# A nanobody against an ArsR-type helix-turn-helix protein

The target is an HTH ArsR-type domain-containing protein from candidate-phyla bacteria, and the binder is a 112-residue nanobody.

Target sequence: MKCTQKSDLESISNILTIVSQPNRLQIICLLNKGELCVCKITDALDLKQNLISHHLNLLKNIGLLNTRREGKNIFYSLDKATYKIFQKNIKNIFSL

Starting design: EVQLVESGGGLVQAGGSLRLSCVASGIISSNIVMAWYRQPPGNERDWVATILGTSKVYADSVKGRFTVSRDNAKNTLYLQMNSLEPEDTATYYCWDKSRQIWGQGTLVTVSS

Computed backbone of the complex, before any changes:
């Protein structure tokens, strides 16, 4: 008997694969405090902006990020709904 | 390249039920985060429900009344809406969060 359903295991595995990269973990950590524009994320991590944009796109494509446009700026934030699903699935796997 | 088409909206009396459908032109696998949003007249889009795999999360205002589901074989996302209230009046949008694609919307009007 498996501890969780196959489709949930596949979806959490996909999220874990993407978030396991240290730069993407650092981006997630920064966004715990609230939304940030690309420029502030770039400044905080001291990486090239095209690399930061690549990481942001990967995180967005698995559903972890929301974007909000304000004028010329794009702000990124953590998607609370996807995060709750991820937390629930992690709790189920680790019996938390 | 993936398009989303909502249907099933209409006029319904308070306390009634509707089932909305969102048909995708491409594959919606269990790894794709799908969501329902709604836009009441004159207001911004509000989040309603999100589904990933079999896991579902709902806005507090719809918990216990609305159910999101998907049929991956039919590339279709559903929203079953029960015990409808006039405050549920809105255009309902299907959202493929992974691909950042919105549907065109389907209007739901709940009369008192």
């Amino acid at each position: 008997m498996k501890c969780t359903q196959k489709s949930d295991l596949e979806s959490i595995s996909n999220i874990l694969t993407i978030v396991s990269q240290p730069n993407r973990l650092q981006i997630i950590c920064l966004l715990n405090k609230g939304e940030l524009c690309v420029c502030k994320i770039t400044d905080a991590l001291d990486l090239k902006q095209n690399l930061i944009s690549h990481h942001l796109n990967l995180l967005k494509n698995i559903g972890l990020l929301n974007t909000r446009r304000e004028g010329k700026n794009i702000f990124y934030s953590l998607d609370k709904a996807t995060y709750k699903i991820f937390q629930k699935n992690i709790k189920n796997i680790f019996s938390l | 390249e993936v398009q989303l088409v909502e249907s099933g909206g209409g006029l319904v009396q308070a306390g009634g039920s509707l089932r909305l459908s969102c048909v995708a032109s491409g594959i919606i696998s269990s790894n794709i985060v799908m969501a329902w949003y709604r836009q009441p007249p004159g207001n911004e889009r509000d989040w309603v429900a999100t589904i990933l795999g079999t896991s579902k999360v709902y806005a507090d205002s719809v918990k216990g009344r609305f159910t999101v589901s998907r049929d991956n074989a039919k590339n279709t996302l559903y929203l079953q809406m029960n015990s409808l209230e006039p405050e549920d009046t809105a255009t309902y949008y299907c959202w493929d969060k992974s691909r950042q694609i919105w549907g065109q919307g389907t209007l739901v009007t709940v009369s008192s």

All structures and outcomes here are model predictions, untested by experiment. Numbering runs sequentially along each chain rather than following an antibody scheme.

The starting design uses all three CDR loops. In CDR1, Asn31 hydrogen-bonds to the backbone of target Ser11, and Val33 rests against target Gly63. In CDR2, Leu52 lies between target Ser11 and Ile85, Thr54 and Ser55 hydrogen-bond to target Asp8 and Asn89 respectively, and Val57 leans on target Lys84 and Ile85. Binder Trp47 and Thr50 cover target Ala81. From CDR3, Lys97, Ser98 and Gln100 meet the target's Lys60 to Asn66 stretch, with Lys97 also reaching target Asp79.

Each mutant is built on and compared with the template, the best design so far.

## CDR1 and CDR2 against the target's helices

The first mutant combines Ser30Gly and Leu52Met. Ser30 only grazes target Ser7 and Ser11, while Leu52 sits against target Ser11 and Ile85. Predicted affinity is lower, and the template stays. The model cannot place this mutant reliably. Glycine and methionine both add flexibility, which may cost a well-defined fit, but their effects cannot be separated.

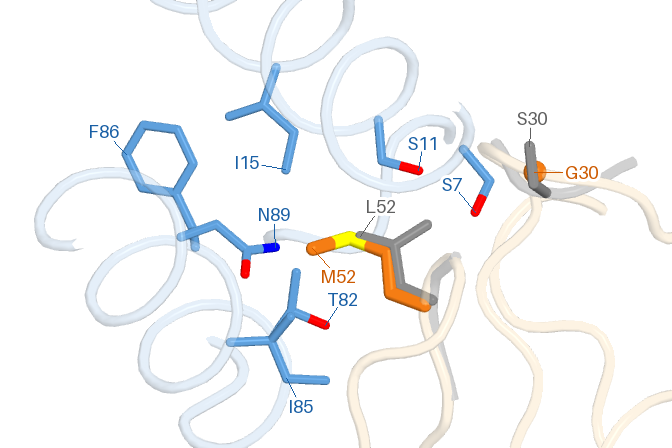
Leu52Met and Ser30Gly near target Ser7, Ser11 and Ile85, with old side chains gray, new ones orange and target residues blue. Dashes in these pictures mark polar contacts in a single prediction; the description keeps to bonds found in a majority of the models.

Asn31Leu comes paired with Ile51Ala. Asn31 bonds to the backbone of target Ser11, and Ile51 has no consistent contact with the target. Predicted affinity is essentially unchanged, so neither mutation is kept. Leu31 lies against target Glu10 and Ser11, and Ala51 stays out of contact. The new packing may roughly repay the lost hydrogen bond.

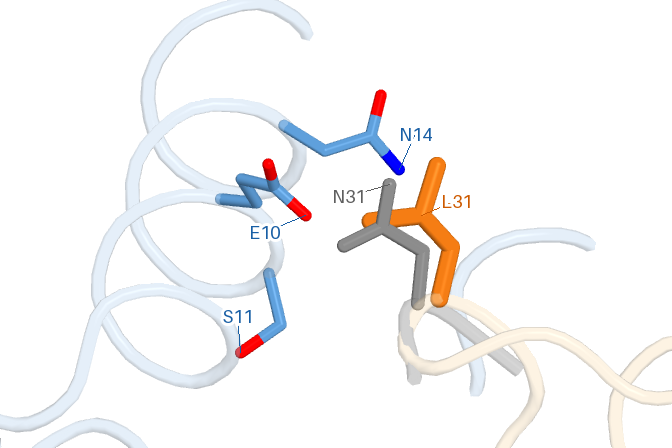
Asn31Leu with target Glu10, Ser11 and Asn14.

Asn31Thr alone replaces the same asparagine and its bond to target Ser11. Predicted affinity increases, and this mutant becomes the template. Thr31 nestles against target Glu10 and Asn14, while binder Ser30 gains a hydrogen bond to Glu10 and the backbone of binder Ser55 gains one to target Asp8. A short, branched side chain seems to let both loops settle on this helix in a way that the longer asparagine and leucine do not.

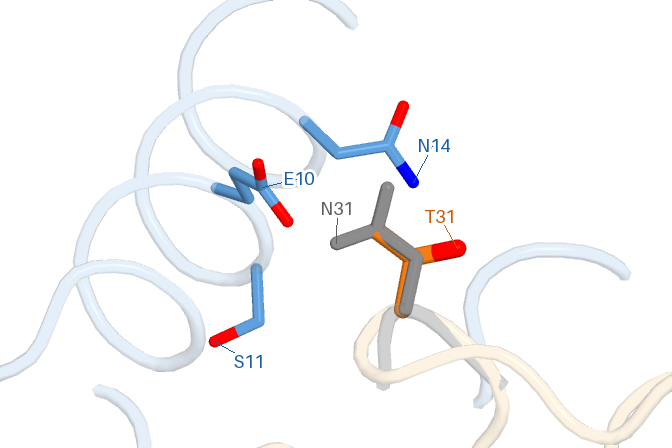
Asn31Thr with target Glu10, Ser11 and Asn14.

Gly53Asp adds a side chain where the glycine just brushes target Ser7 and Asp8. The mutant scores far below the template and is dropped. No dependable binding mode emerges. A carboxylate beside target Asp8 is probably repelled, and the loop may also need glycine's backbone freedom.

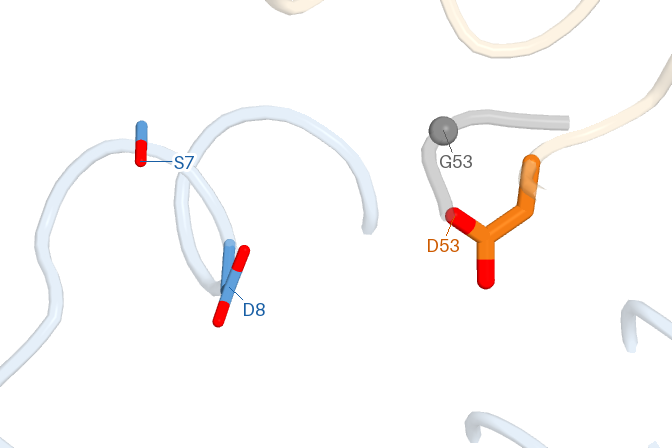
Gly53Asp with target Ser7 and Asp8.

Leu52Ile and Ser55Ala both alter CDR2. Leu52 touches target Ser11 and Ile85. Ser55 also touches Ile85, bonds to target Asn89 and reaches target Asp8 through its backbone. Predicted affinity decreases sharply, and both are discarded. The complex is too uncertain to read contacts from. Alanine lacks the hydroxyl and isoleucine branches closer to the backbone, so either could be responsible.

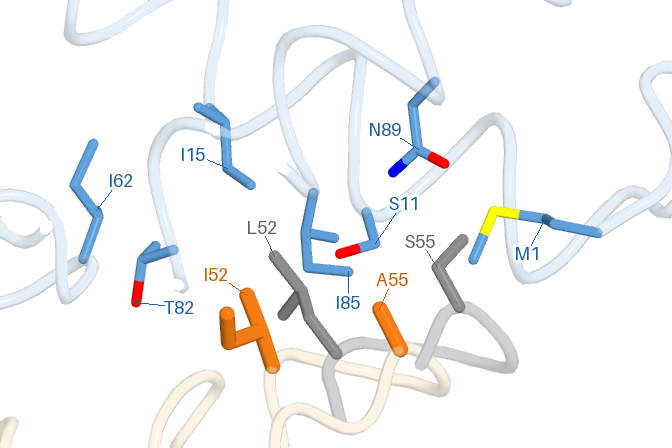
Leu52Ile and Ser55Ala with target Ser11, Ile85, Asn89 and their neighbors.

Leu52Ile is next combined with Ser30Phe. Leu52 still spans target Ser11 and Ile85, and Ser30 now touches target Ser7 and bonds to Glu10. Predicted affinity is much lower, leaving the template in place. Again the model finds no convincing arrangement. Isoleucine is common to this mutant and the previous one, but a bulky ring that cannot replace the bond to Glu10 is an equally plausible cause.

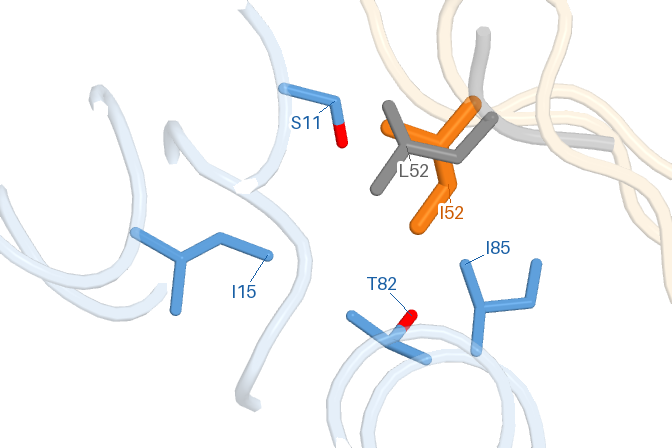
Leu52Ile with target Ser11, Ile15, Thr82 and Ile85.

Ser55Gly removes the side chain that touches target Ile85 and bonds to Asn89. This mutant scores far below the template and is not kept. Its position on the target is unresolved. With only one change, the loss belongs to position 55: the serine hydroxyl probably anchors CDR2, and glycine may also loosen the loop.

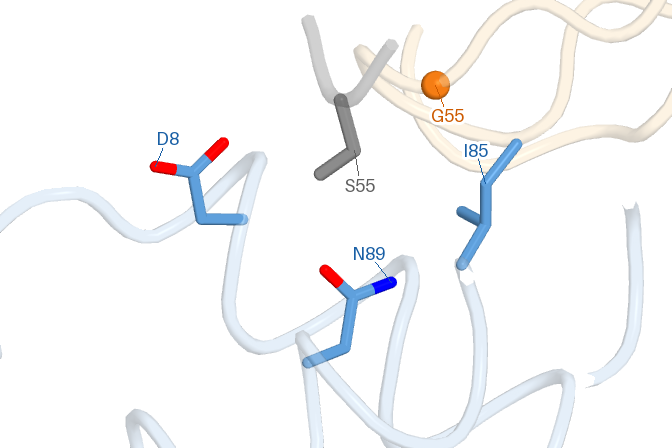
Ser55Gly with target Asp8, Ile85 and Asn89.

## The patches around target Lys84, Asp8 and Asn61

Val57Glu puts a charge in place of a valine that leans on target Lys84 and Ile85. Predicted affinity is higher, and the mutation joins the template. Glu57 keeps those contacts, adds one with target Ala81, and forms salt bridges with target Lys84 and Lys88. The lysines lie a helical turn apart, so the gain likely comes from one carboxylate pairing with both.

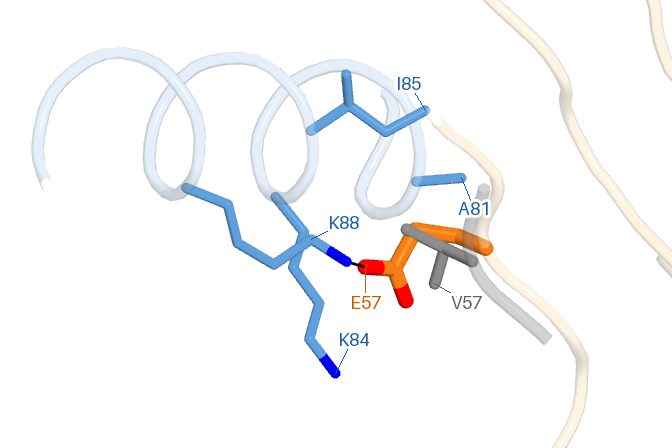
Val57Glu with target Ala81, Lys84, Ile85 and Lys88.

Thr54Ser and Ser98Asn act on separate loops. Thr54 bonds to target Asp8 through backbone and side chain, and Ser98 bonds to the backbone of target Asn61. The pair scores above the template, and both are carried forward. Ser54 retains the Asp8 bonds and adds a backbone bond to target Ser7, while Asn98 fits against target Asn61 and Ile62. Either closer fit could explain the gain.

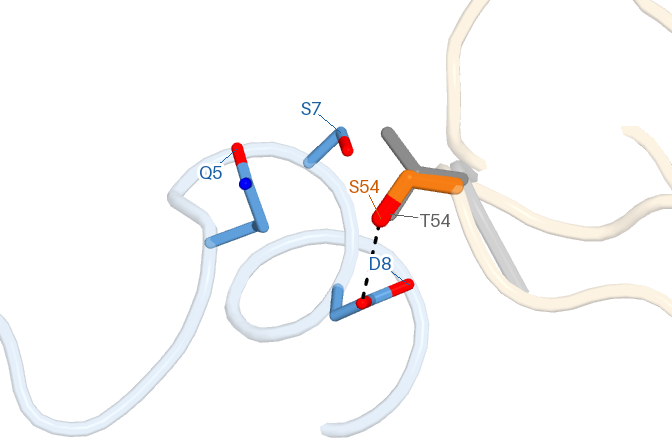
Thr54Ser with target Gln5, Ser7 and Asp8.

## Target Glu10 and the Gly63 loop

Ser30Gly returns, together with Val33Arg. Ser30 touches target Ser7 and bonds to Glu10, while Val33 makes only glancing contact with target Ile62, Gly63 and Thr82. Predicted affinity decreases steeply, and the template stands. The model yields no trustworthy complex. Arginine may be too long for the space, and glycine gives up the hydroxyl that can bond to Glu10, but neither is tested alone.

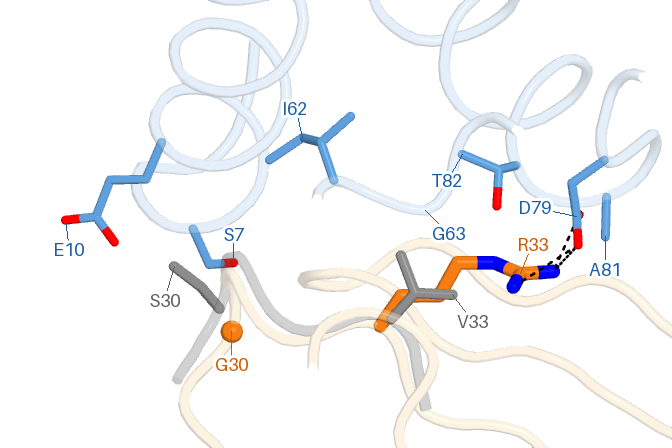
Val33Arg and Ser30Gly with target Ser7, Glu10, Ile62, Gly63, Asp79 and Thr82.

Ser30Lys offers a positive charge in place of the serine that meets target Ser7 and Glu10. Predicted affinity is far lower, so the serine stays. Lys30 makes no lasting target contact, and the binder shifts. Its Ile32 moves onto target Ser11, Asn14 and Ile62, while its Thr31, Leu52 and Ser54 lose their contacts with target Asn14, Ser11 and Ser7 respectively. Lysine is probably too long to fit here, despite the acid nearby.

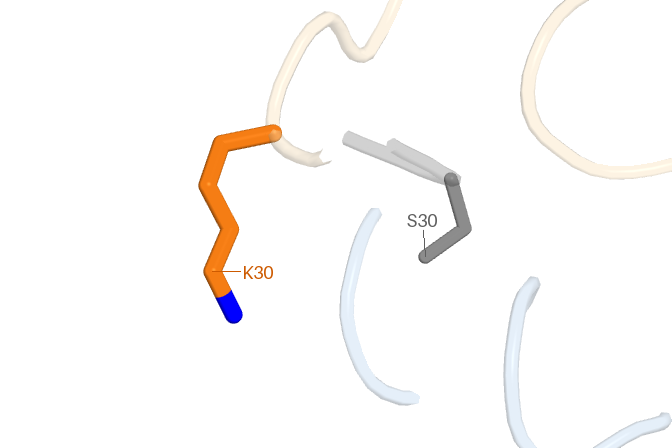
Ser30Lys with the old binder laid onto the new pose, and no target residue close enough to draw.

Ser30Asn is paired with Lys97Gln. Ser30 has the same partners, target Ser7 and Glu10. Lys97 lies against target Gly63, forms a salt bridge with Asp79, and bonds to Asn66 and the Leu65 backbone. Predicted affinity increases, making this the new template. Asn30 preserves the serine's contacts. Gln97 gives up the salt bridge but still touches Asp79, keeps the hydrogen bonds and adds one to the Gly63 backbone. Elsewhere, binder Glu57 leaves target Ala81. An amide can both donate and accept hydrogen bonds, which may suit this stretch of backbone, though the credit cannot be divided between the mutations.

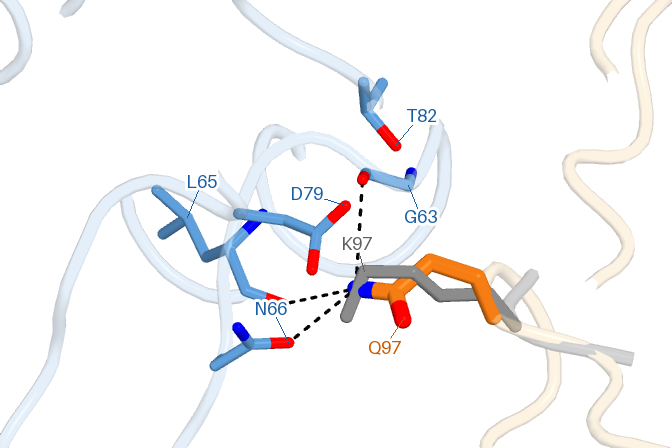
Lys97Gln with target Gly63, Leu65, Asn66, Asp79 and Thr82.

## CDR2 at target Asp8 and Lys84

Ser54Ala removes the hydroxyl from a residue that now bonds to target Ser7 and Asp8 through both side chain and backbone. The mutant scores level with the template, which is retained. Ala54 keeps only the backbone bonds. These appear to do most of the work, with the hydroxyl adding little.

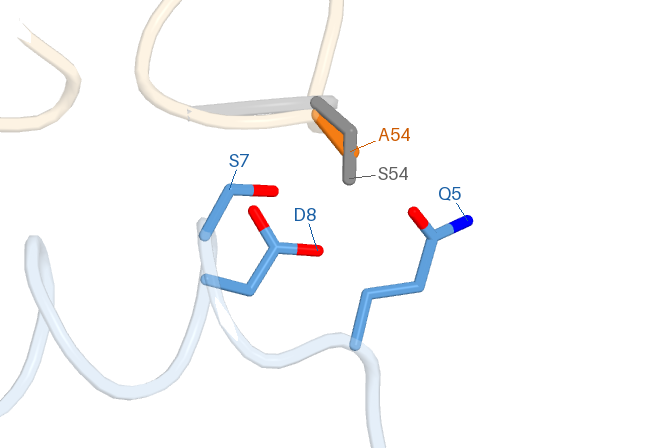
Ser54Ala with target Gln5, Ser7 and Asp8.

Glu57Trp replaces the glutamate that touches target Ile85 and pairs with Lys84 and Lys88. Predicted affinity is much lower, and the mutation is rejected. The model cannot settle on a placement. Tryptophan cannot form the salt bridges, and since uncharged valine gave a defined complex here, the ring's bulk probably contributes too.

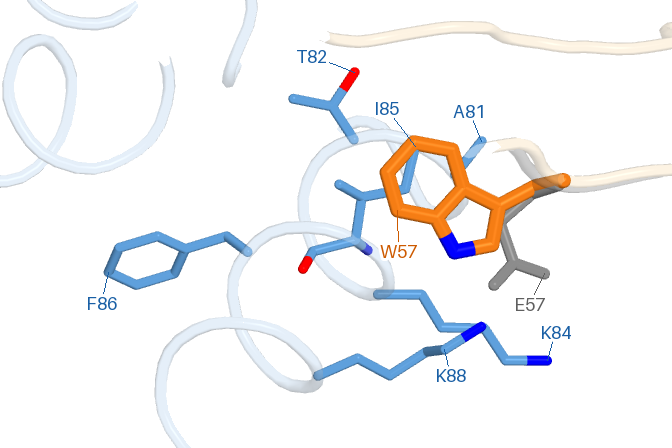
Glu57Trp laid onto the earlier design's pose, with target Ala81, Lys84, Ile85 and Lys88.

## Target Lys60 to Thr67 and the N-terminal helix

Asn98Tyr enlarges a residue that fits against target Asn61 and Ile62 and bonds to the Asn61 backbone. It scores far below the template and is set aside. Tyr98 touches only Asn61, without the hydrogen bond, and binder Gln97 loses target Asn66 and Asp79. Binder Glu57 regains target Ala81, evidently too little to compensate. The ring seems to pry the neighboring part of CDR3 away.

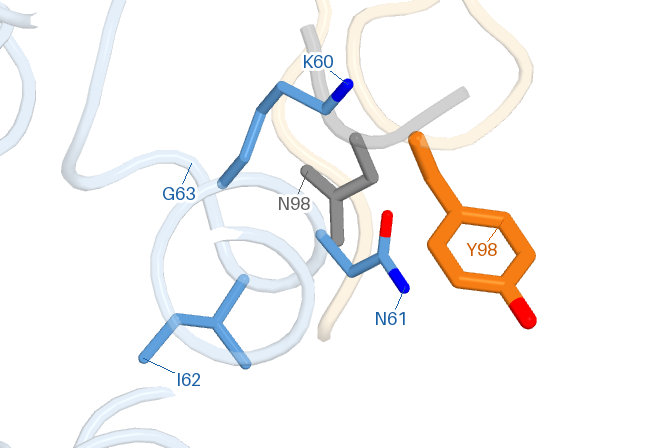
Asn98Tyr with target Lys60, Asn61, Ile62 and Gly63.

Asn30Leu puts a nonpolar side chain of similar size where asparagine touches target Ser7 and bonds to Glu10. Predicted affinity decreases, so Asn30 remains. Leu30 does not engage the target, and binder Thr31, Leu52 and Ser54 lose the same contacts as with Lys30. Binder Ile32 picks up target Ser11 and binder Asn98 bonds to the target Ile62 backbone, but binder Lys63 comes near the like-charged target Lys84. Position 30 appears to need hydrogen bonding as well as compactness.

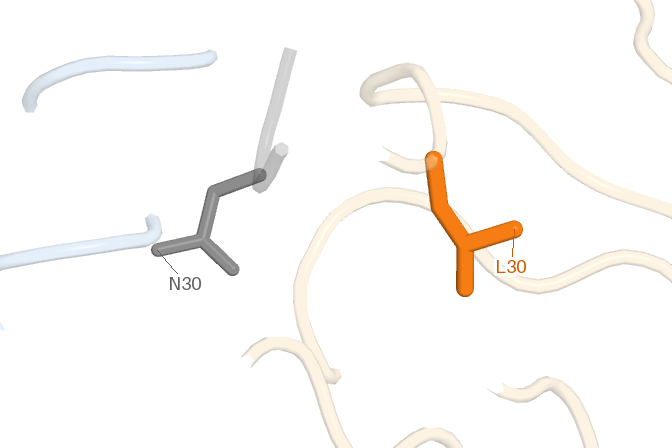
Asn30Leu with the old binder laid onto the new pose, and no target residue within drawing range.

Gln100Arg lengthens and charges a side chain that rests against target Lys60. Predicted affinity hardly moves, and the template is unchanged. Arg100 keeps that contact and adds a hydrogen bond to the backbone of target Leu65. The bond may be offset by placing a positive charge beside a lysine.

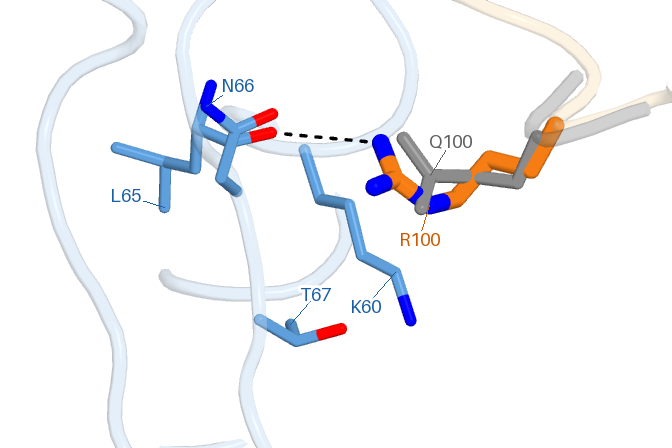
Gln100Arg with target Lys60, Leu65, Asn66 and Thr67.

Gly53Asn is combined with Asn98Gln. Gly53 skims target Ser7, Asp8 and Ser11, while Asn98 touches target Asn61 and Ile62 and bonds to the Asn61 backbone. The mutant scores below the template, and neither change is kept. Asn53 bonds to Ser7 and Asp8, Gln98 preserves the asparagine's contacts, and binder Gln100 gains bonds to target Leu65 and Thr67. However, binder Asn30 loses target Ser7 and Glu10, binder Thr31 loses target Asn14, and binder Lys63 approaches target Lys84. A side chain at 53 may displace CDR1, though Gln98 could also contribute.

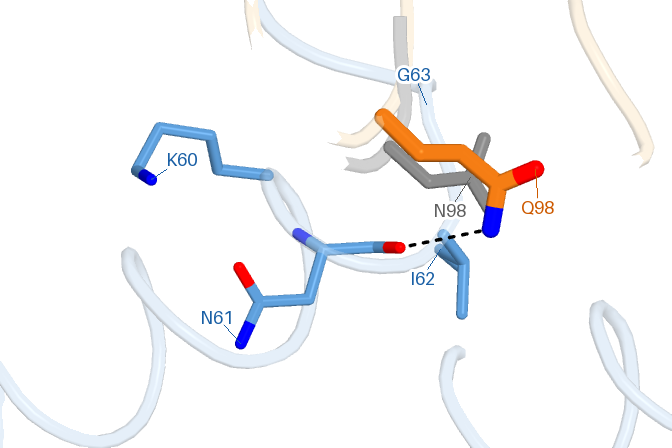
Asn98Gln with target Lys60, Asn61, Ile62 and Gly63.

## The resulting design

The best design is the template established by Ser30Asn and Lys97Gln, which also carries Asn31Thr, Thr54Ser, Val57Glu and Ser98Asn. Its predicted affinity is far higher than that of the starting design, and its interface is modelled with confidence.

Final sequence: EVQLVESGGGLVQAGGSLRLSCVASGIISNTIVMAWYRQPPGNERDWVATILGSSKEYADSVKGRFTVSRDNAKNTLYLQMNSLEPEDTATYYCWDQNRQIWGQGTLVTVSS

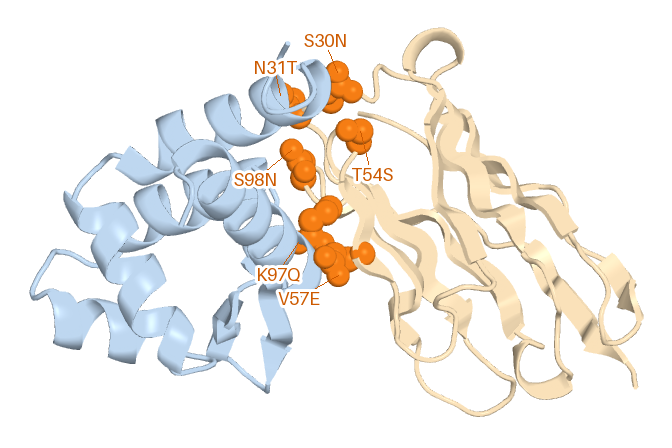
The whole final complex, with the target pale blue, the binder pale orange and side chains that differ from the start as orange spheres.

## What this target wants from a binder

Along the target's Ser7 to Asn14 helix, the predictions favor compact residues: asparagine or serine at binder position 30 to bond with Glu10, threonine at 31, glycine at 53, and a small residue at 54 whose backbone reaches Ser7 and Asp8.

Against the target's Ala81 to Asn89 helix, they favor serine at 55 for Asn89 and glutamate at 57 for Lys84 and Lys88. Leucine at 52 bridges the two helices and is best retained, although it was only ever replaced alongside other mutations. Binder Trp47 and Thr50 cover Ala81 and were not varied.

Around target Gly63, the favored design has neutral amides at 97 and 98 that bond to the target's backbone, each introduced as part of a pair. Position 100 accepts glutamine or arginine.

The predictions argue against lysine or leucine at 30, aspartate at 53, glycine at 55, and large aromatic rings at 57 or 98. They also suggest that new hydrogen bonds are a poor trade when CDR1 loses its hold on target Glu10 and Asn14.